The starting design is a 69-residue helical minibinder that rests its first and third helices against a nicotinamide-nucleotide amidohydrolase family protein from an Actinomycetes bacterium.

Target sequence: MSNALFEQLLTDLEAHHYKLAIAESLTGGLLSSNFVSVTGASSVYLGSVIAYQDSVKQNLLGVSSQLLEQKGAVSSEVAIAMAAGATSLFSRETDTPAERIVALATTGMASPADESAASGGSEAKPAGLVFVAVQLPGREAQCLQLNLAGGRNQVREAAAEAAAYLLQSELQKID

Starting binder sequence: MDELQKGFEKFSKLVRPDVSEEEFKKQLKKLLKEIEDPRTLKTIAYVIGKNRGISDEEIEEMIEEALKQ

This is the structural model for those sequences.
Amino acid sequence: MSNALFEQLLTDLEAHHYKLAIAESLTGGLLSSNFVSVTGASSVYLGSVIAYQDSVKQNLLGVSSQLLEQKGAVSSEVAIAMAAGATSLFSRETDTPAERIVALATTGMASPADESAASGGSEAKPAGLVFVAVQLPGREAQCLQLNLAGGRNQVREAAAEAAAYLLQSELQKID
Amino acid sequence: MDELQKGFEKFSKLVRPDVSEEEFKKQLKKLLKEIEDPRTLKTIAYVIGKNRGISDEEIEEMIEEALKQ
Repeated sequence: MSNALFEQLLTDLEAHHYKLAIAESLTGGLLSSNFVSVTGASSVYLGSVIAYQDSVKQNLLGVSSQLLEQKGAVSSEVAIAMAAGATSLFSRETDTPAERIVALATTGMASPADESAASGGSEAKPAGLVFVAVQLPGREAQCLQLNLAGGRNQVREAAAEAAAYLLQSELQKID
Repeated sequence: MDELQKGFEKFSKLVRPDVSEEEFKKQLKKLLKEIEDPRTLKTIAYVIGKNRGISDEEIEEMIEEALKQ
């Protein structure tokens, strides 16, 4: 993935006096790792939760058990809740005002093996189905539903990159 | 959000997973020409193109071509 994209995102976040918090599921730290690869990331990047299990989504990010049962972990509603949970967690744990925190979230089906998990919600969730969410302070959360091609790690890389491009798009709207 | 999500939904309806690389690029170029907002156009081009292994250079060429319309 391009280091230039993540470098520009950190520059733009810093120019707006924002901090960054991340909640990852399928990407397993890949999205966070790309931000950390940029020298100076610590001035903006607060940290991440890799909420790979539903119980971690619930207990660390405050995603309701009812939401997980009704919509499933791979849904726009859960992706948005994960982003909101990241804002709340890092606001509390770093003593950073929530109105200064931008949050990203990723959740999805990286491969056919993930399709075997007990489904929440009413719809089938095939491999490659991914949701990425961004929450800017004072604005409504935005979420993309994607159908990504390729194997497990190709889907994981594409999901991380899509979250970054969504953030870039949302930041450009407030410039 | 509406324009981005609509663009992604439109592309997934137009392109089957088993199409050739040449047909995939043809359909991506066609979609990009239908997008009025340059930010939306660039985001869709990079997300879809990078997922399918199209080089950044070729993606930028597609974006430039679409913006000329």

In binder helix 1, L4 and F8 lie along a target strand carrying L144 and L146. In binder helix 3, T43, Y46 and V47 gather around Y165 on a target helix, while N51 hydrogen-bonds to the backbone of target A149. Both the structures and the verdicts on whether a change helps, harms or preserves binding come from computation, not measurement.

## Round 1: M1I, S12G, Y46Q

Q: Binder M1 rests on target Q142, S12 grazes target N147, and Y46 leans on target Y165. What happens with M1I, S12G and Y46Q?

A: The variant underperforms the starting design in silico and is dropped. I1 reaches target L144 as well as Q142, and the other two positions keep their partners. The contacts do not explain the loss, though glycine may destabilize helix 1.

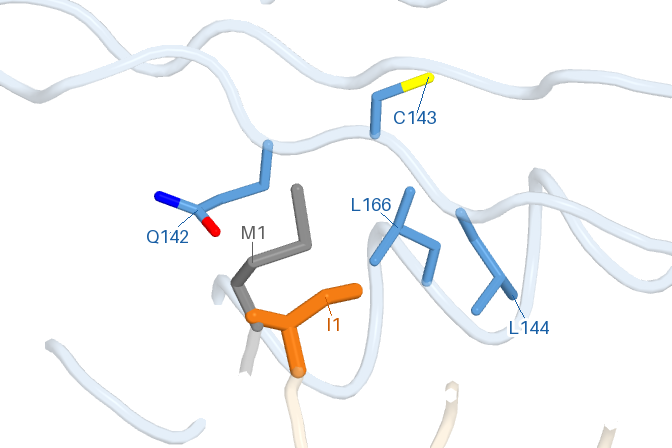
M1I is shown beside target Q142, L144 and L166, with the old side chain gray, the new one orange and target residues blue. In every panel, a dashed line is a polar contact in that particular model; some don't hold up in repeat predictions, and the text doesn't count them.

## Round 2: Q5F, S12Y, R52W

Q: Binder Q5 hydrogen-bonds to the backbone of target Q145, while S12 and R52 only brush target N147 and A149, respectively. How do Q5F, S12Y and R52W fare?

A: The predicted effect is strongly negative, so the starting design stays. The variant cannot be placed reliably on the target. Phenylalanine cannot supply glutamine's side-chain hydrogen bond, and the bulky rings may crowd the interface, but no single change can be blamed.

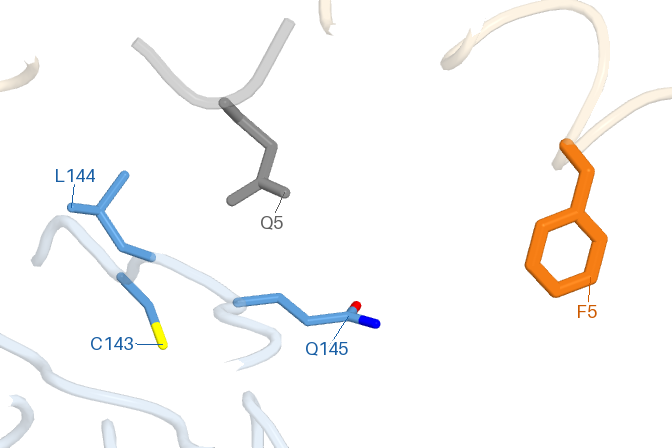
Q5F appears near target C143, L144 and Q145, with the variant overlaid on the earlier pose.

## Round 3: R39Y, N51I

Q: Binder R39 lies against target Q172. N51 nestles among target L148, A149 and A158, bonding to the A149 backbone. What follows from R39Y and N51I?

A: This pair is inferior by the score and is discarded. The binder sits differently, with Y39 on target A149, G150 and Q154, and I51 on target L144, Y165 and L166. Losing asparagine's hydrogen bond may release an anchor that positions helix 3.

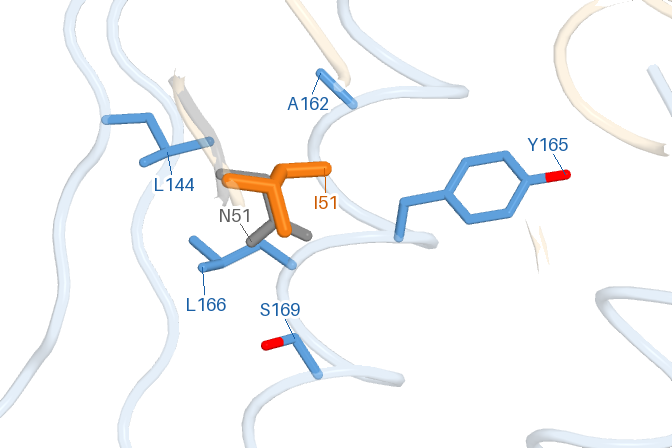
N51I is drawn with target L144, Y165 and L166, with the old binder overlaid on the new pose.

## Round 4: Q5E, R39Y

Q: Binder Q5 bonds to the target backbone at Q145, and R39 touches target Q172. What does pairing Q5E with R39Y do?

A: It underperforms the starting design in silico and is not kept. With no dependable pose, the cause is uncertain. One possibility is that glutamate's side chain, unlike glutamine's, cannot donate a hydrogen bond to a backbone carbonyl.

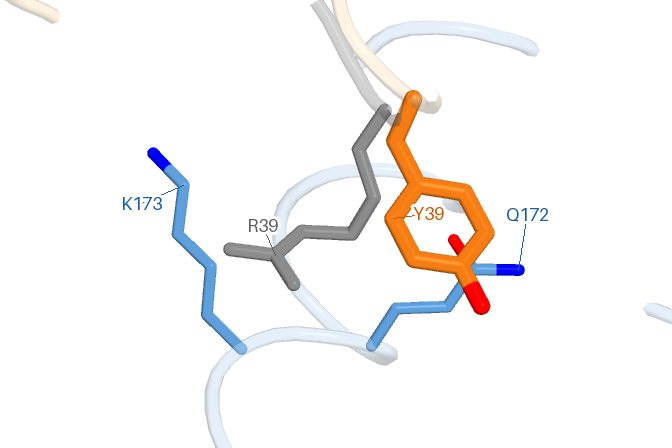
R39Y is shown next to target Q172 and K173.

## Round 5: D18G, R39L

Q: Binder D18 sits in a loop without lasting target contact, and R39 meets target Q172. How do D18G and R39L compare with the start?

A: The predicted effect is positive, making this the best design so far. L39 lies against target S169 as well as Q172. A compact, uncharged side chain may fit this stretch of helix better than arginine, although the loop glycine could also contribute.

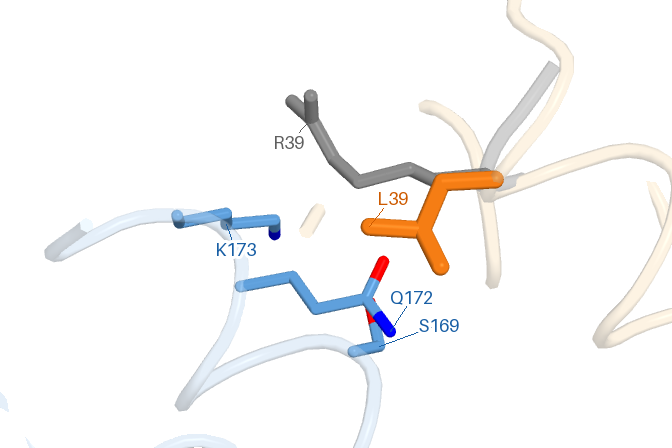
R39L is pictured with target S169, Q172 and K173.

## Round 6: S12N, K29R, I48M

Q: Binder S12, K29 and I48, in helices 1, 2 and 3 respectively, currently have no persistent target partner. What comes of S12N, K29R and I48M?

A: The variant outperforms the best design so far in silico, and all three changes carry forward. N12 hydrogen-bonds to target N147 and the Q145 backbone, and M48 meets target L148. Binder M1 loses its contacts, while D2 touches target Q142 and forms a salt bridge with K173, close to the like-charged E170. The gain plausibly comes from an amide matching the strand's polar groups and a methionine covering its leucine.

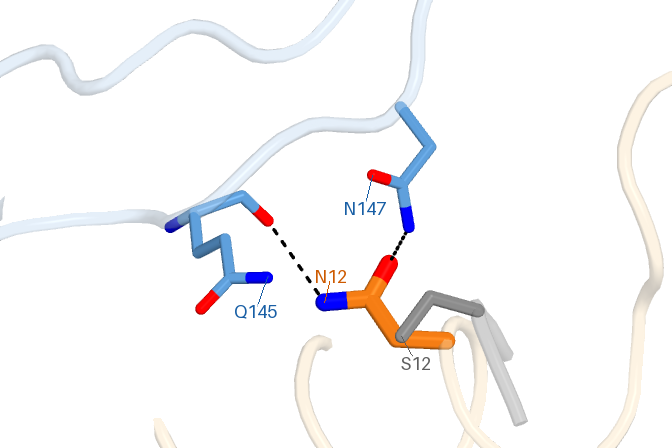
S12N appears with target Q145 and N147, with the old binder superimposed on the new pose.

## Round 7: D2S, L39Y

Q: Binder D2 touches target Q142, near both the attractive K173 and the repulsive E170. Binder L39 contacts target S169, Q172 and K173. What is the effect of D2S and L39Y?

A: The result is superior by the score, and both changes are kept. Y39 hydrogen-bonds to target Q168 and the Y165 backbone while resting on Q168, S169 and Q172. S2 only skims the target. Binder L4 gains target L166, and Y46 eases off target Y165. Either tyrosine's bonds or relief of charge repulsion could account for the gain.

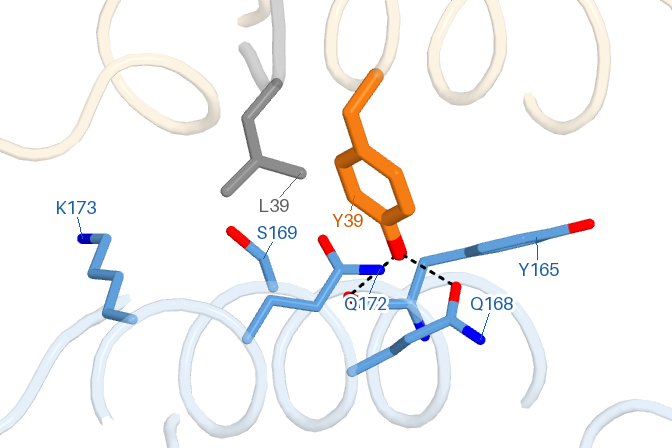
L39Y is shown among target Y165, Q168, S169 and Q172.

## Round 8: F8T, Y39Q, Y46F

Q: Binder F8 covers target L144 and L146, Y39 bonds to target Y165 and Q168, and Y46 grazes target Y165. Where do F8T, Y39Q and Y46F lead?

A: The variant underperforms by a wide margin in silico and is set aside. Q39 keeps a bond to target Q168 and F46 settles on target Y165, but T8 scarcely reaches target L144. Binder N12 and M48 also lose target N147 and L148, respectively. Removing the large ring from the strand's leucines is a likely cause, though it is not tested alone.

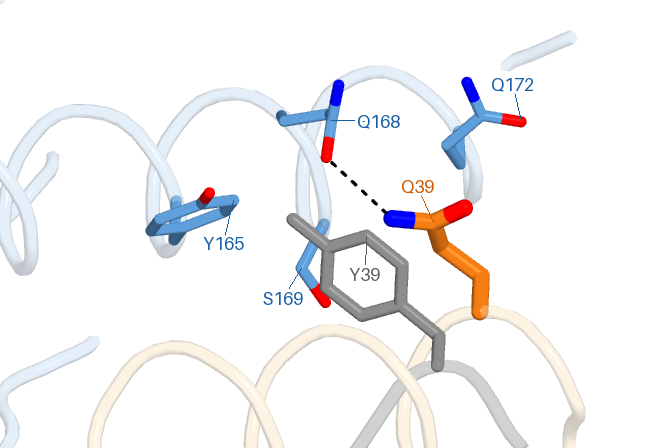
Y39Q is drawn beside target Y165, Q168, S169 and Q172.

## Round 9: S2E, N12H, V47N

Q: Binder S2 hardly meets the target, N12 bonds to target Q145 and N147, and V47 sits on target A162 and Y165. What do S2E, N12H and V47N bring?

A: They are far inferior by the score, and none is kept. No reliable pose emerges. Plausibly, asparagine is too polar for valine's hydrophobic site, and histidine cannot reproduce the bonding geometry of N12.

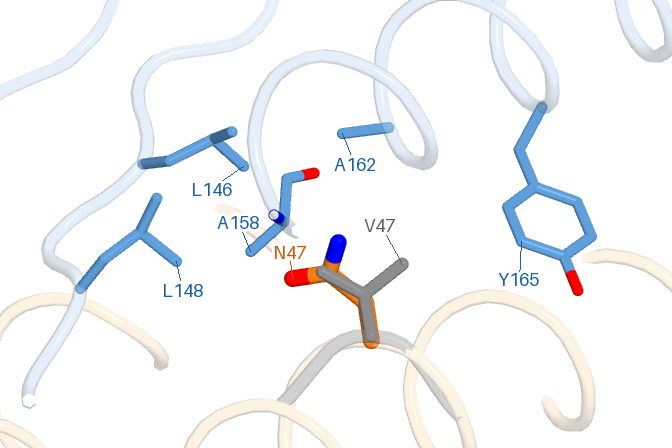
V47N appears near target L146, L148, A162 and Y165, with the variant placed on the earlier pose.

## Round 10: Q5P, F8M, Y39K

Q: Binder Q5 now only brushes target Q142 to L144, F8 covers target L144 and L146, and Y39 bonds to target Y165 and Q168. How does the design respond to Q5P, F8M and Y39K?

A: A large negative effect is predicted, so the best design so far stands. The binder's placement is uncertain, leaving no contacts to interpret. Proline may disrupt helix 1, and the other changes both remove rings from the interface.

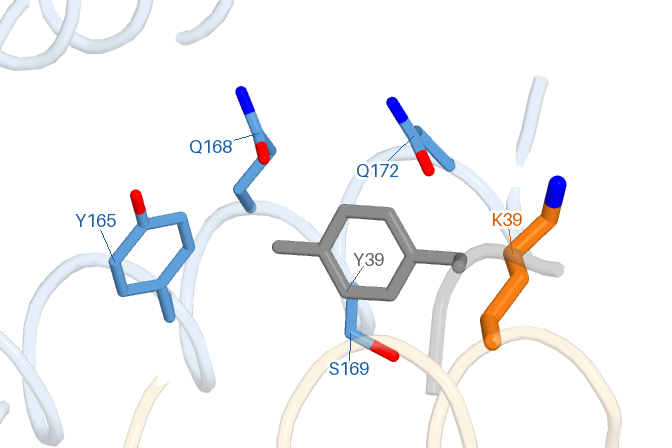
Y39K is pictured near target Y165, Q168, S169 and Q172.

## Round 11: Y39L, T43A

Q: Binder Y39 hydrogen-bonds to target Q168 and the Y165 backbone, and T43, one turn along, touches target Y165. What happens with Y39L and T43A?

A: This pair outperforms the best design so far in silico and is adopted. L39 rests on target Q168, S169 and Q172 without those hydrogen bonds, and A43 still touches target Y165. Binder L4, Q5 and V47 gain contact with target S169, L144 and E161, respectively. Small, helix-favoring alanine may let the surfaces settle closer, though its share is not isolated.

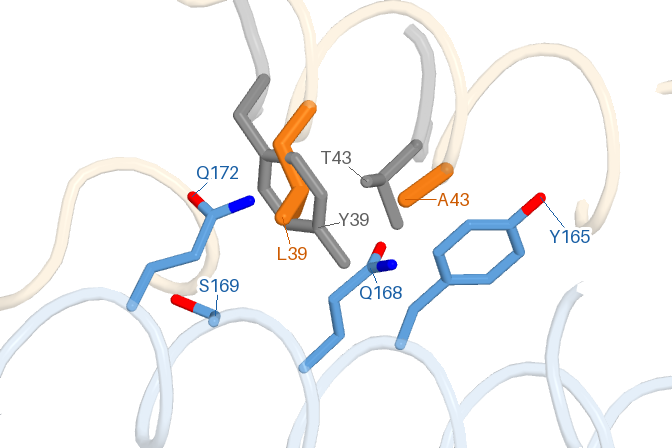
Y39L and T43A are shown with target Y165, Q168, S169 and Q172.

## Round 12: F8V, N12W, V47R

Q: Binder F8 lies on target L144 and L146, N12 bonds to target Q145 and N147, and V47 fits among target A158, E161, A162 and Y165. What results from F8V, N12W and V47R?

A: By the score, the variant is far inferior, and it is dropped. It has no trustworthy pose. Possible causes include less coverage of the leucines, loss of the amide's bonds, and a long, charged side chain forced into valine's snug site.

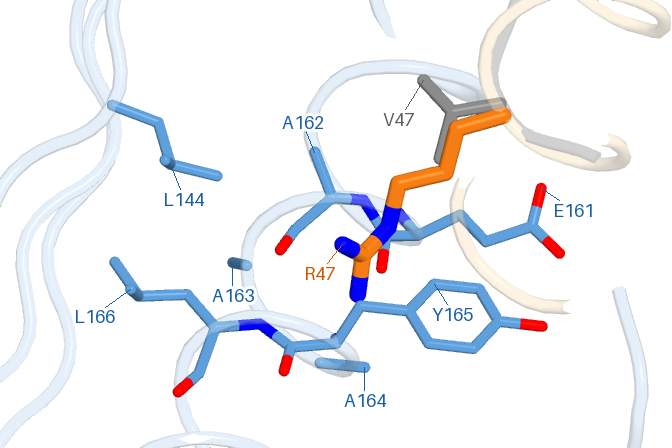
V47R is drawn near target E161, A162 and Y165, with the variant superimposed on the earlier pose.

## Round 13: K13E, L41I, K50R

Q: Binder K13 and L41 make no sustained target contact, while K50 in helix 3 lightly touches the target's M1 and E161. How do K13E, L41I and K50R turn out?

A: Their predicted effect is positive, and all three carry forward. R50 forms a salt bridge with target E161, while E13 and I41 stay off the interface. Binder L39 and K42 pick up target Y165, and L39 releases target Q172. Arginine's broad charged tip may engage the glutamate better than lysine does, although the other changes could help indirectly.

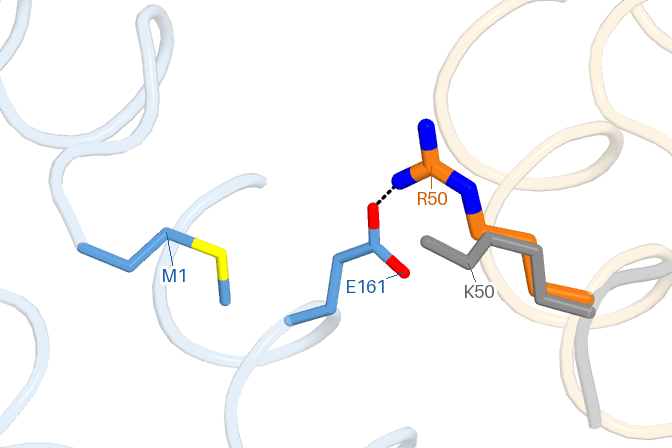
K50R appears with the target's M1 and E161.

## Round 14: K25R, K33L, K42R

Q: Binder K25 and K33 in helix 2 have no regular target partner, and K42 leans on target Y165. What do K25R, K33L and K42R do?

A: The predicted effect is roughly neutral, so the best design so far is retained. R25 and L33 remain off the interface, R42 only grazes target Y165, and L39 trades target Y165 for Q172. These positions seem peripheral, though opposing effects could cancel.

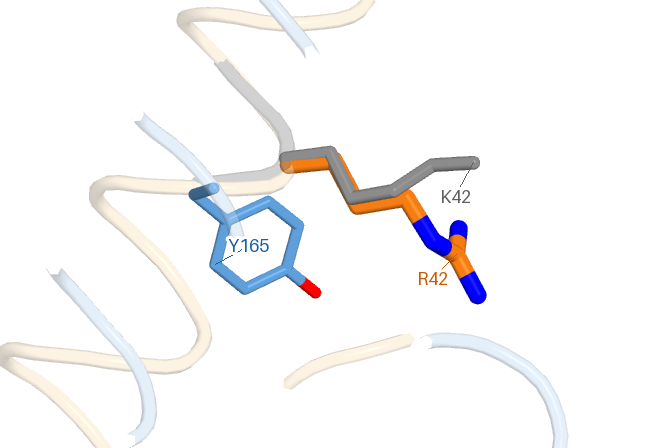
K42R is shown beside target Y165.

## Round 15: K42V, Y46I, V47W

Q: Binder K42, Y46 and V47 all touch target Y165, and V47 also meets target E161 and A162. What is the verdict on K42V, Y46I and V47W?

A: In silico, the variant underperforms heavily and is rejected. W47 spreads over target L146, L148, E161, A162 and Y165 and bonds to the A158 backbone, and binder F8 and N12 gain contacts too. However, V42, I46 and L39 withdraw from target Y165, and L4 loses target L144. Tryptophan may wedge the surfaces apart while the shorter neighbors leave the target tyrosine less covered.

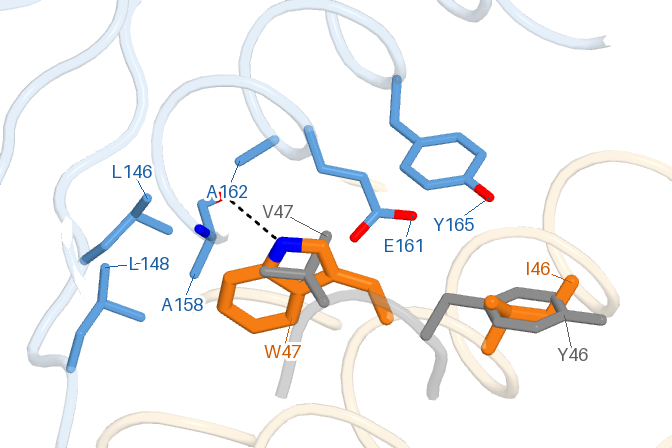
V47W and Y46I are pictured among target L146, L148, A158, E161, A162 and Y165.

## What the predictions favor

The best design overall comes from round 13 and is far superior to the start by the score. It carries D2S, S12N, K13E, D18G, K29R, R39L, L41I, T43A, I48M and K50R.

Final binder sequence: MSELQKGFEKFNELVRPGVSEEEFKKQLRKLLKEIEDPLTIKAIAYVMGRNRGISDEEIEEMIEEALKQ

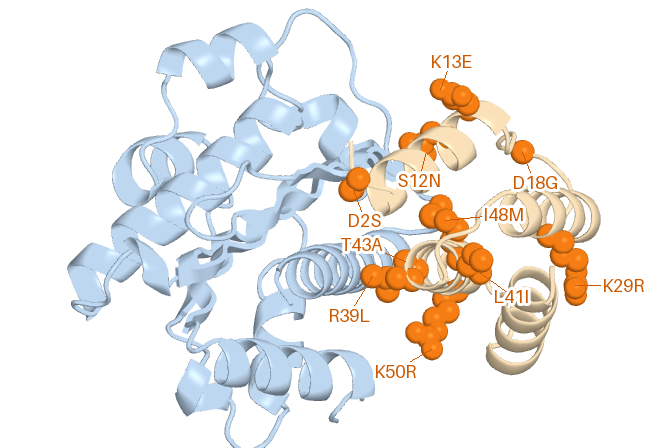
The final complex is shown with the target pale blue, the binder pale orange and side chains that differ from the start as orange spheres.

Because changes come in groups, preferences at single positions are inferences. Along the target strand, the predictions favor hydrophobic binder residues L4, F8 and M48 over target L144, L146 and L148, with the amides of binder N12 and N51 bonding to the target backbone. Along the target helix, they favor enclosing Y165 with leucine or tyrosine at binder position 39, a small residue at 43, an aromatic ring at 46 and compact valine at 47. Arginine at binder position 50 complements target E161.

The predictions disfavor combinations that shrink binder F8, replace the amides at 12 or 51, put proline or glycine within helix 1, or place a polar, charged or bulky side chain at 47.